Researcher: How does this 81-residue minibinder sit on its target, a PH domain-containing protein from Bacillota?

Target: MFEQDMESALDNQKLKEEWVAALLGLMRQLKEWTVEQIKVWQAEAGDRVIPNVIELTTERNEQYIGRYYAPMLVITAENCLVEILPAGRFAIGAIGRVDMMSGRRSYSFLYSRRKGWVCMENRRPLTKELYLELLNQLA

Starting design: MSVEAELFMFLQVLAVIFKSGSDPANVRIYWGGKKPPTFKEFLEEAREFAKRHGLDAEELIRIAKEGLKAVQRYIERFRRR

Co-folded model of the target and the binder:
Amino acid sequence: MFEQDMESALDNQKLKEEWVAALLGLMRQLKEWTVEQIKVWQAEAGDRVIPNVIELTTERNEQYIGRYYAPMLVITAENCLVEILPAGRFAIGAIGRVDMMSGRRSYSFLYSRRKGWVCMENRRPLTKELYLELLNQLA
Amino acid sequence: MSVEAELFMFLQVLAVIFKSGSDPANVRIYWGGKKPPTFKEFLEEAREFAKRHGLDAEELIRIAKEGLKAVQRYIERFRRR
């Protein structure tokens, strides 16, 4: 009984480490894709628009894995603010979820070991092309 | 870029960062095609902008700390000048 509690704590720690690593990888990828796209927009529009990507950390406290710091992104422009942040974790088939939000509109990405990151609303794998589609819809 | 648009950009970014409560050392800002500044460098850019345009930097920082609604109200007043 006591050893099962210790083994569950070790499993939860491994899950935490896996989730945090997945978050760091996702946020780095999204930041890179967004920065590249901002350069394209800047080249097309000249100096009239200055979109920004802000990398932040957020403190999370979640069942079983406890407290941790997670990355989040905020994309700002004159007329939009898009937040990309960890939400909660799903119990069934996914290790966790990230939400991409602007006002009352949102998309969610689910992470699983088998599929990686997948957009919940359309079941498409997360690619640069999909991400930029969603970013354009939210902006 | 207009003075108003640049002012709004500085205030909006600062307001986001202040609301987040993030440790300043962990904040990174990627803007336009420029080399990304640290938060300290971004804040200094905002102070230099204020100085160039005769604006009170400490007032701008206070407004950003109040939040995005305060920023919007300030920009509307600035636009009426």
């Amino acid at each position: 009984m006591f050893e099962q509690d210790m083994e569950s704590a070790l499993d939860n720690q491994k899950l935490k480490e896996e989730w945090v690593a997945a978050l760091l990888g996702l946020m780095r990828q999204l930041k890179e894709w967004t920065v590249e796209q901002i350069k394209v927009w800047q080249a097309e529009a000249g100096d009239r628009v200055i979109p920004n990507v802000i990398e932040l950390t957020t403190e999370r406290n979640e069942q079983y894995i406890g407290r941790y710091y997670a990355p989040m992104l905020v994309i700002t422009a004159e007329n939009c603010l898009v937040e990309i942040l960890p939400a909660g974790r799903f119990a069934i088939g996914a290790i966790g979820r990230v939400d991409m939000m602007s006002g009352r509109r949102s998309y969610s990405f689910l992470y699983s070991r088998r599929k990686g990151w997948v957009c919940m609303e359309n079941r498409r794998p997360l690619t640069k092309e999909l991400y930029l589609e969603l970013l354009n819809q939210l902006a | 870029m207009s003075v108003e648009a640049e002012l709004f950009m500085f205030l909006q970014v600062l307001a986001v960062i202040f609301k987040s409560g993030s440790d300043p050392a962990n904040v990174r800002i990627y803007w336009g095609g420029k080399k990304p500044p640290t938060f300290k460098e971004f804040l200094e850019e905002a102070r230099e902008f204020a100085k160039r345009h005769g604006l009170d930097a400490e007032e701008l920082i206070r407004i950003a700390k109040e939040g995005l609604k305060a920023v919007q109200r300030y920009i509307e007043r600035f636009r009426r000048r």

Modeller: Its first helix lies across the target's strands, covering N52, I54, L56, V74 and T76. Binder R28 and Y30 pair backbone to backbone with target E55 and V53. Every structure here is predicted, and every binding outcome is computed from those structures, not measured. Each trial is compared with the reference, the best design so far.

Researcher: Binder Q12, in the first helix, rests against target T76 and hydrogen-bonds to the A77 backbone. Would Q12→H compromise the hold?

Modeller: Yes, the predicted hold is far weaker. Histidine finds no lasting contact, perhaps because its rigid ring cannot reach where glutamine's amide does.

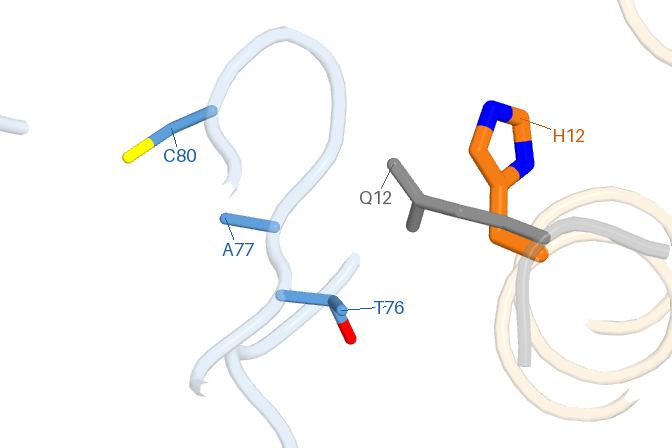
Binder Q12→H, with the old side chain gray, the new one orange, and target T76, A77 and C80 blue. Each close-up shows one of several predicted models, with close polar atoms joined by dashes; the text follows the consensus of the predictions, so the two can differ.

Researcher: Binder R28 pairs with target E55 along the strand. What happens to binding with R28→S?

Modeller: It is predicted to go down. The backbone pairing survives, but binder Y30 loses its contacts with target E55. Arginine may help position that glutamate.

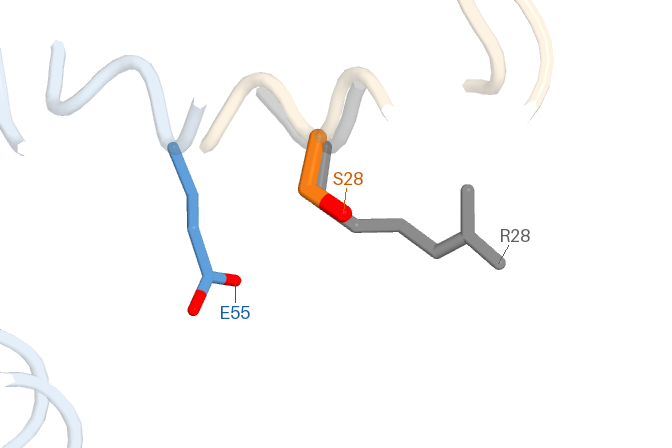
Binder R28→S beside target E55.

Researcher: Should I prioritize Q12→F, replacing the glutamine that meets target T76 and A77?

Modeller: No, predicted binding falls sharply. Phenylalanine leans on target L81 instead, and that greasy contact apparently cannot replace glutamine's fit and hydrogen bond.

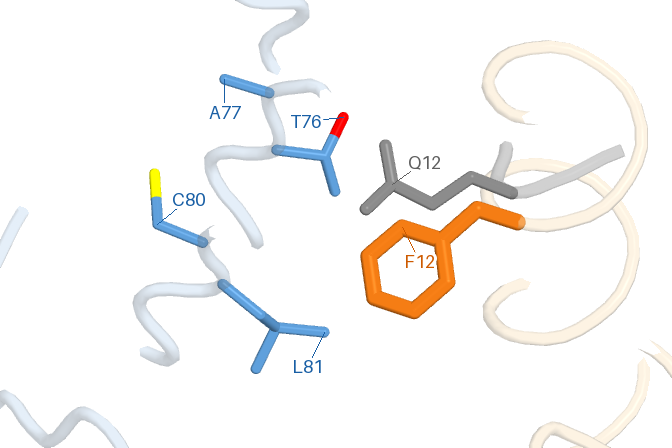
Binder Q12→F with target T76, A77, C80 and L81.

Researcher: Binder M1 has no settled contact, and M9 in the helix grazes target N52. Would M1→Q + M9→L loosen the hold?

Modeller: Yes, it is expected to loosen. Q1 meets target R48 and L9 meets target V49, but binder F8 leaves target E78. The helix may shift, though neither swap can be blamed alone.

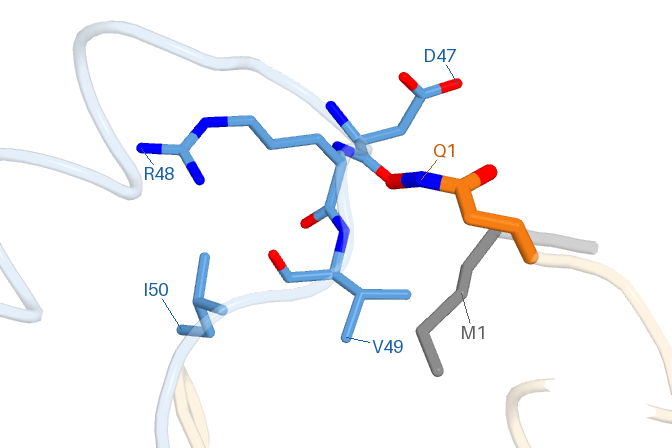
Binder M1→Q with target D47, R48, V49 and I50.

Researcher: What about M1→P + N26→K? Binder M1 has no stable partner, and loop residue N26 only brushes target E55 and T57.

Modeller: Predicted binding goes up, and this becomes the reference. P1 just grazes target D47, while K26 makes the same faint contacts as asparagine. These contacts don't explain the gain or show which swap supplies it.

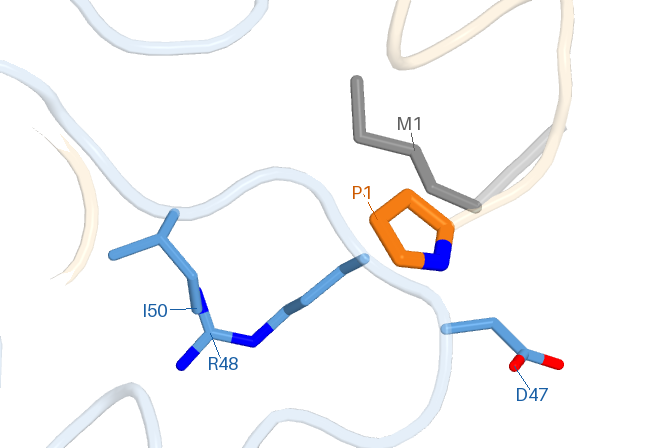
Binder M1→P with target D47, R48 and I50.

Researcher: On the binder's strand, Y30 lies against target K31, V35, V53 and E55, and hydrogen-bonds to E55. Is Y30→E a priority?

Modeller: No, computed binding drops steeply. Glutamate keeps the backbone pairing and forms a salt bridge with target K31, but puts negative charge beside target E55. That repulsion and the missing ring probably outweigh the bridge.

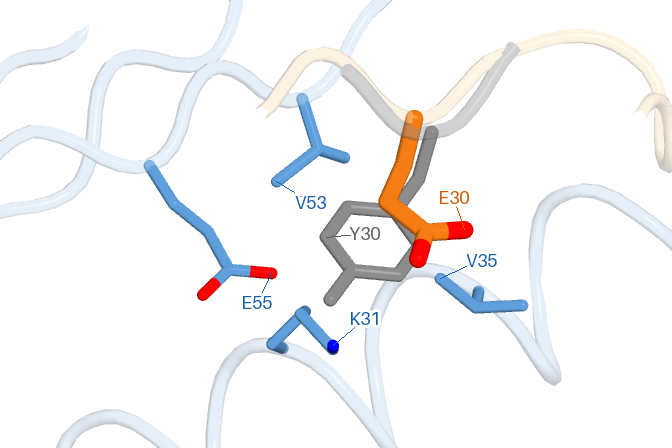
Binder Y30→E with target K31, V35, V53 and E55.

Researcher: In the reference, binder loop residue W31 only skims target N52. Would W31→Y compromise the hold?

Modeller: Unlikely; the modelled hold tightens, and the swap is kept. Tyrosine settles against target I50 and N52, and binder E6 also reaches I50. The smaller ring seems to fit better where the target's loop joins its strand.

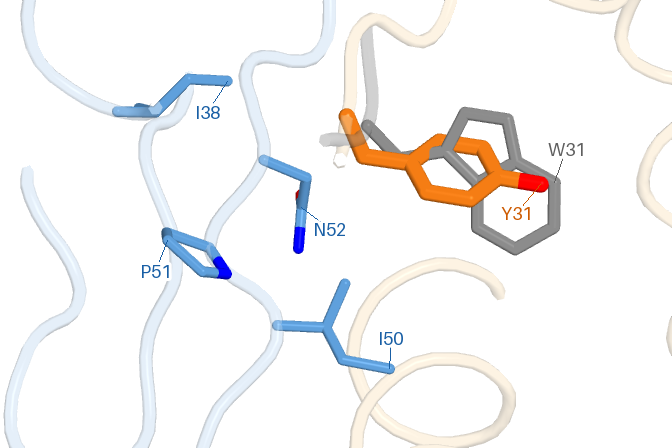
Binder W31→Y with target I38, I50, P51 and N52.

Researcher: Binder M9 now touches target I50. What happens with M9→F?

Modeller: Predicted binding rises, so F9 joins the reference. It covers target I50 and N52, probably offering a broader, firmer surface. Meanwhile, binder Q12 moves its hydrogen bond from target A77 to T76, and binder R79 loses a salt bridge with target E78.

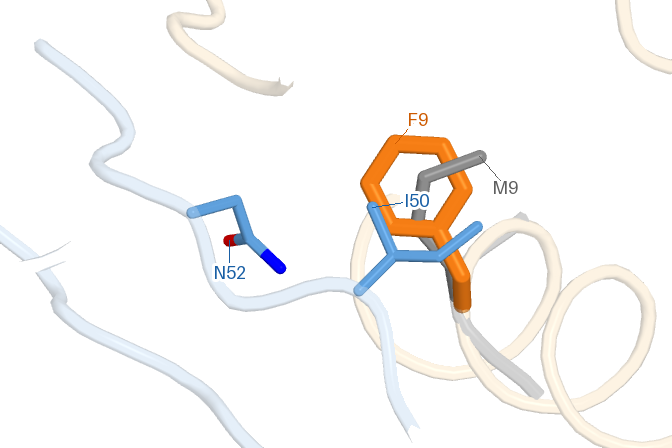
Binder M9→F with target I50 and N52.

Researcher: Binder V16, in the helix, sits on target I54 and V74, while K26 brushes target E55 and T57. Should I prioritize V16→L + K26→E?

Modeller: No, binding is expected to fall a long way. L16 trades target I54 for L81, and E26 stays peripheral. The binder's N-terminal end loses contacts with target D47 and I50, suggesting that the helix sits differently.

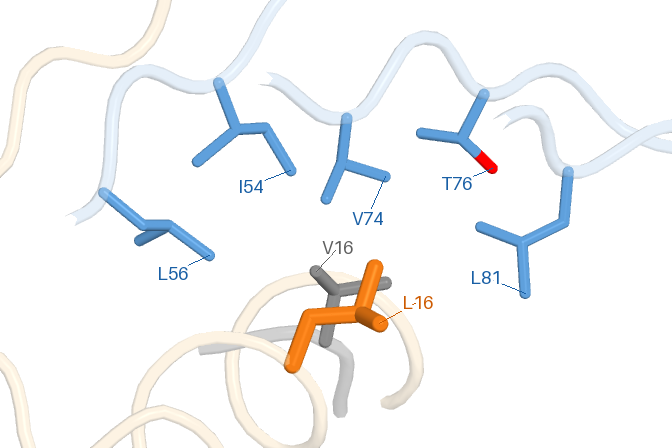
Binder V16→L with target I54, L56, V74, T76 and L81.

Researcher: Binder A5, early in the helix, touches target R48, and Y31 covers target I50 and N52. Would A5→R + Y31→R weaken the hold?

Modeller: Yes, severely in the prediction. R5 forms a salt bridge with target E78, and R31 a backbone hydrogen bond to target Q42. Losing the tyrosine's packing and N-terminal contacts with target D47 and I50 probably costs more, though the swaps' effects can't be separated.

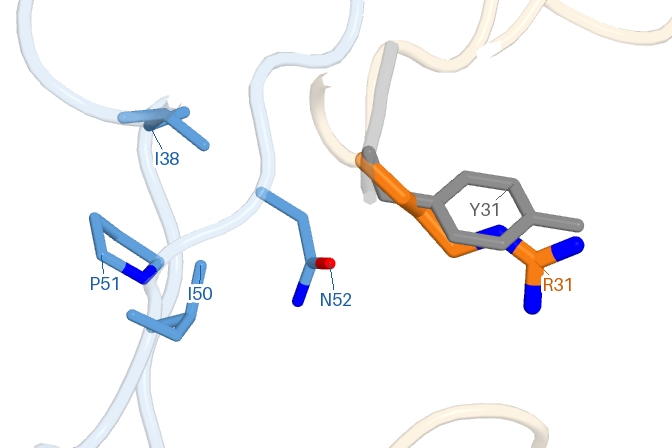
Binder Y31→R with target I38, I50, P51 and N52.

Researcher: Binder Q12 now touches and hydrogen-bonds to target T76. What does Q12→R do to binding?

Modeller: It is predicted to stay put, so the reference keeps glutamine. Arginine lies on target T76 and bonds to the A77 backbone. Like glutamine, it has a flexible stem and a hydrogen-bond donor, which may be what this position needs.

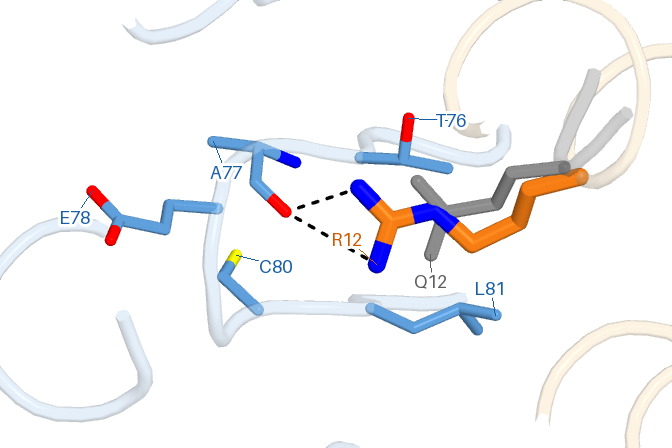
Binder Q12→R with target T76, A77, E78, C80 and L81.

Researcher: Should I prioritize V16→I, where the binder's valine meets target I54 and V74?

Modeller: There is no particular reason to; computed binding is about the same, and valine stays. Isoleucine keeps both partners, perhaps because it branches next to the backbone, as valine does and leucine doesn't.

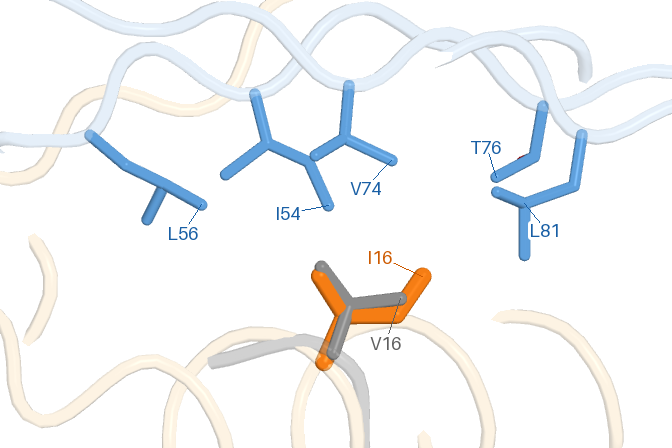
Binder V16→I with target I54, L56, V74, T76 and L81.

Researcher: Binder S2 hydrogen-bonds to the backbone of target D47 through both backbone and side chain. Would S2→N compromise the hold?

Modeller: Unlikely; the predicted hold is much the same, and serine stays. Asparagine still bonds to target D47 and rests against it, which may offset losing the backbone pairing and binder P1's contact with target I50.

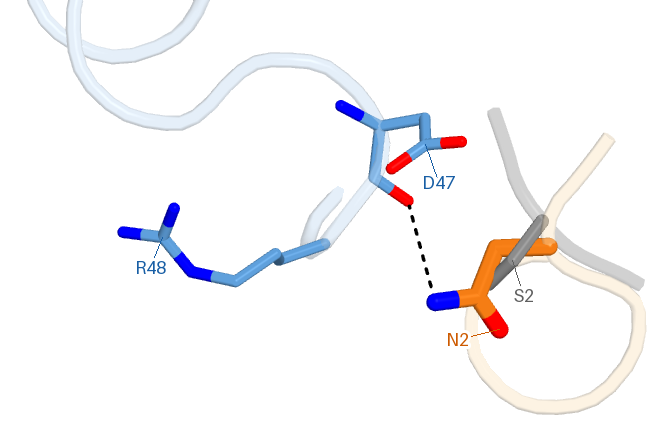
Binder S2→N with target D47 and R48.

Researcher: Binder F9 covers target I50 and N52, while R52, in the binder's second helix, has no regular target contact. What happens with F9→W + R52→K?

Modeller: Modelled binding goes down. W9 keeps both partners and adds a hydrogen bond to target N52, and binder K52 stays uninvolved. However, binder S2, E6 and Q12 all lose contacts. The larger ring may displace the helix, but this trial doesn't isolate it.

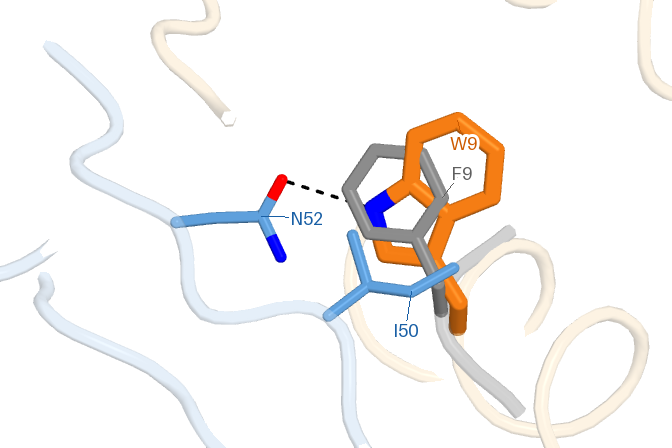
Binder F9→W with target I50 and N52.

Researcher: Is Q12→V worth prioritizing, at the glutamine bonded to target T76?

Modeller: No, predicted binding is far poorer. The model gives no reliable placement, so I can't describe new contacts. Valine's short, nonpolar side chain is a plausible cause.

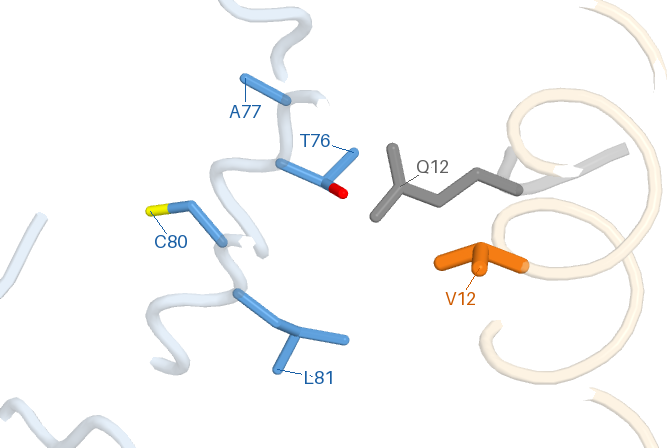
Binder Q12→V with target T76, A77, C80 and L81.

Researcher: Would F9→Y, at the ring covering target I50 and N52, compromise the hold?

Modeller: Yes, a weaker hold is predicted. Tyrosine touches the same residues, so the contacts don't explain it. Partly burying its hydroxyl might carry a cost.

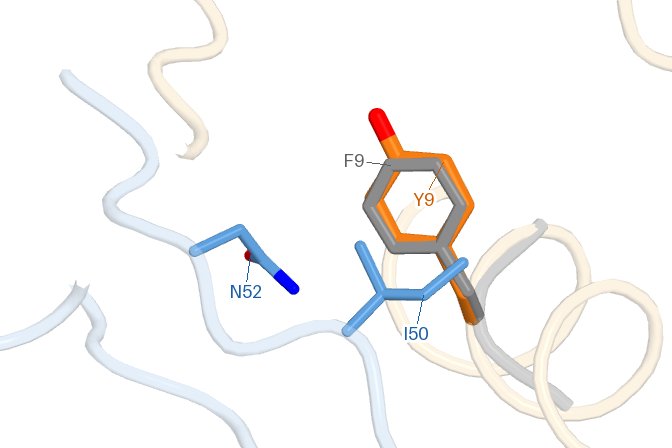
Binder F9→Y with target I50 and N52.

Researcher: Binder P1 rests on target I50, and F9 on target I50 and N52. What happens with P1→M + F9→W?

Modeller: Computed binding falls heavily. M1 spreads over target D47, V49 and I50, and W9 again bonds to target N52. Binder S2, E6 and Q12 lose the same contacts as in the earlier tryptophan trial, hinting that the ring is too bulky. Removing proline may add to the loss.

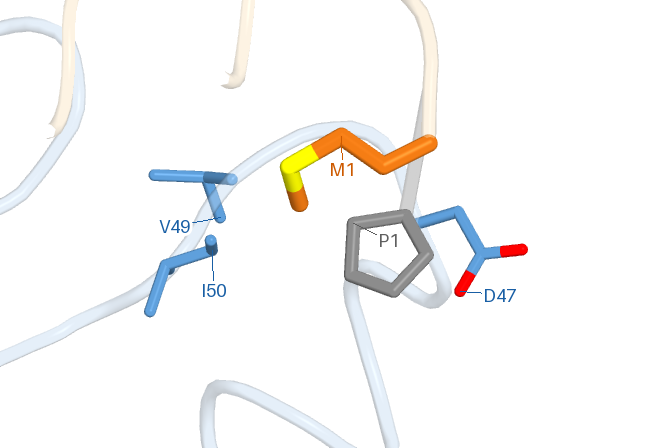
Binder P1→M with target D47, V49 and I50.

Researcher: Binder V13, in the helix, sits against target I54. Should I prioritize V13→L?

Modeller: No, expected binding is much weaker. Leucine still meets I54, but binder P1, S2 and E6 lose contacts with the target's loop. Its extra length may push the helix out of place.

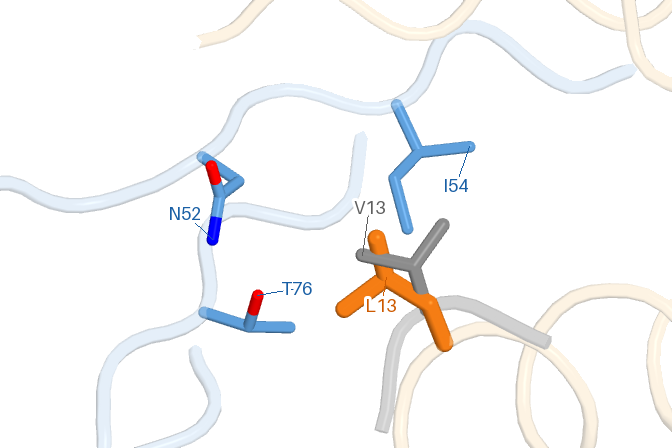
Binder V13→L with target N52, I54 and T76.

Researcher: Binder K26 grazes target E55 and T57. Would K26→E alone compromise the hold?

Modeller: Unlikely; the predicted hold is about the same, and lysine stays. Glutamate rests against target T57. This position seems to tolerate either charge, which points to V16→L as the likely problem in the earlier pair.

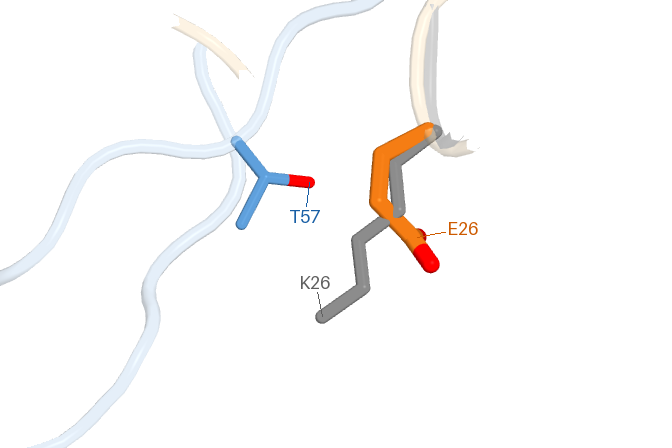
Binder K26→E beside target T57.

Researcher: Which design comes out best overall?

Modeller: The one carrying M1→P + M9→F + N26→K + W31→Y. It is predicted to bind far better than the start, with a confidently modelled interface.

Final design: PSVEAELFFFLQVLAVIFKSGSDPAKVRIYYGGKKPPTFKEFLEEAREFAKRHGLDAEELIRIAKEGLKAVQRYIERFRRR

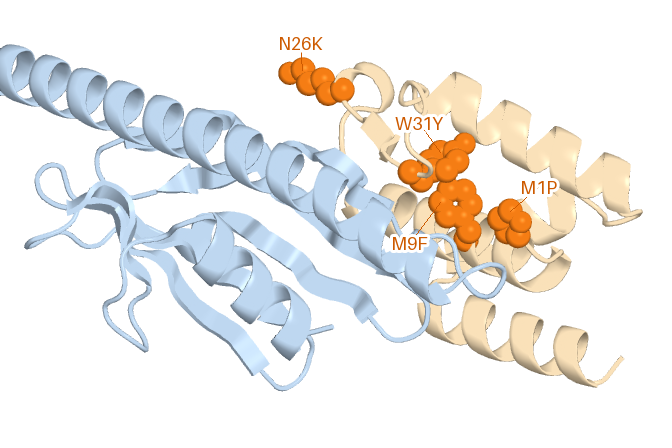
The final complex, with the target pale blue, the binder pale orange, and side chains that differ from the start as orange spheres.

Researcher: So what does this target want from a binder?

Modeller: The predictions favor a close-fitting hydrophobic helix face, with binder V13, V16 and I17 over target I54. Valine suits position 13, and valine or isoleucine suits 16; leucine looks unfavorable at both. Binder position 12 prefers a flexible hydrogen-bond donor, glutamine or arginine, near target T76 and A77. Histidine, phenylalanine and valine fare badly there.

Along the target's strand, they favor backbone pairing with V53 and E55, using arginine over serine at binder 28 and tyrosine over glutamate at 30. Target I50 and N52 are best covered by binder F9 and Y31, while tyrosine and probably tryptophan are best avoided at 9.

Binder positions 2 and 26 allow some variation. Elsewhere, the predictions favor keeping the binder's N-terminal end against target D47 to I50, and avoiding new salt bridges or hydrogen bonds that come at the expense of existing packing.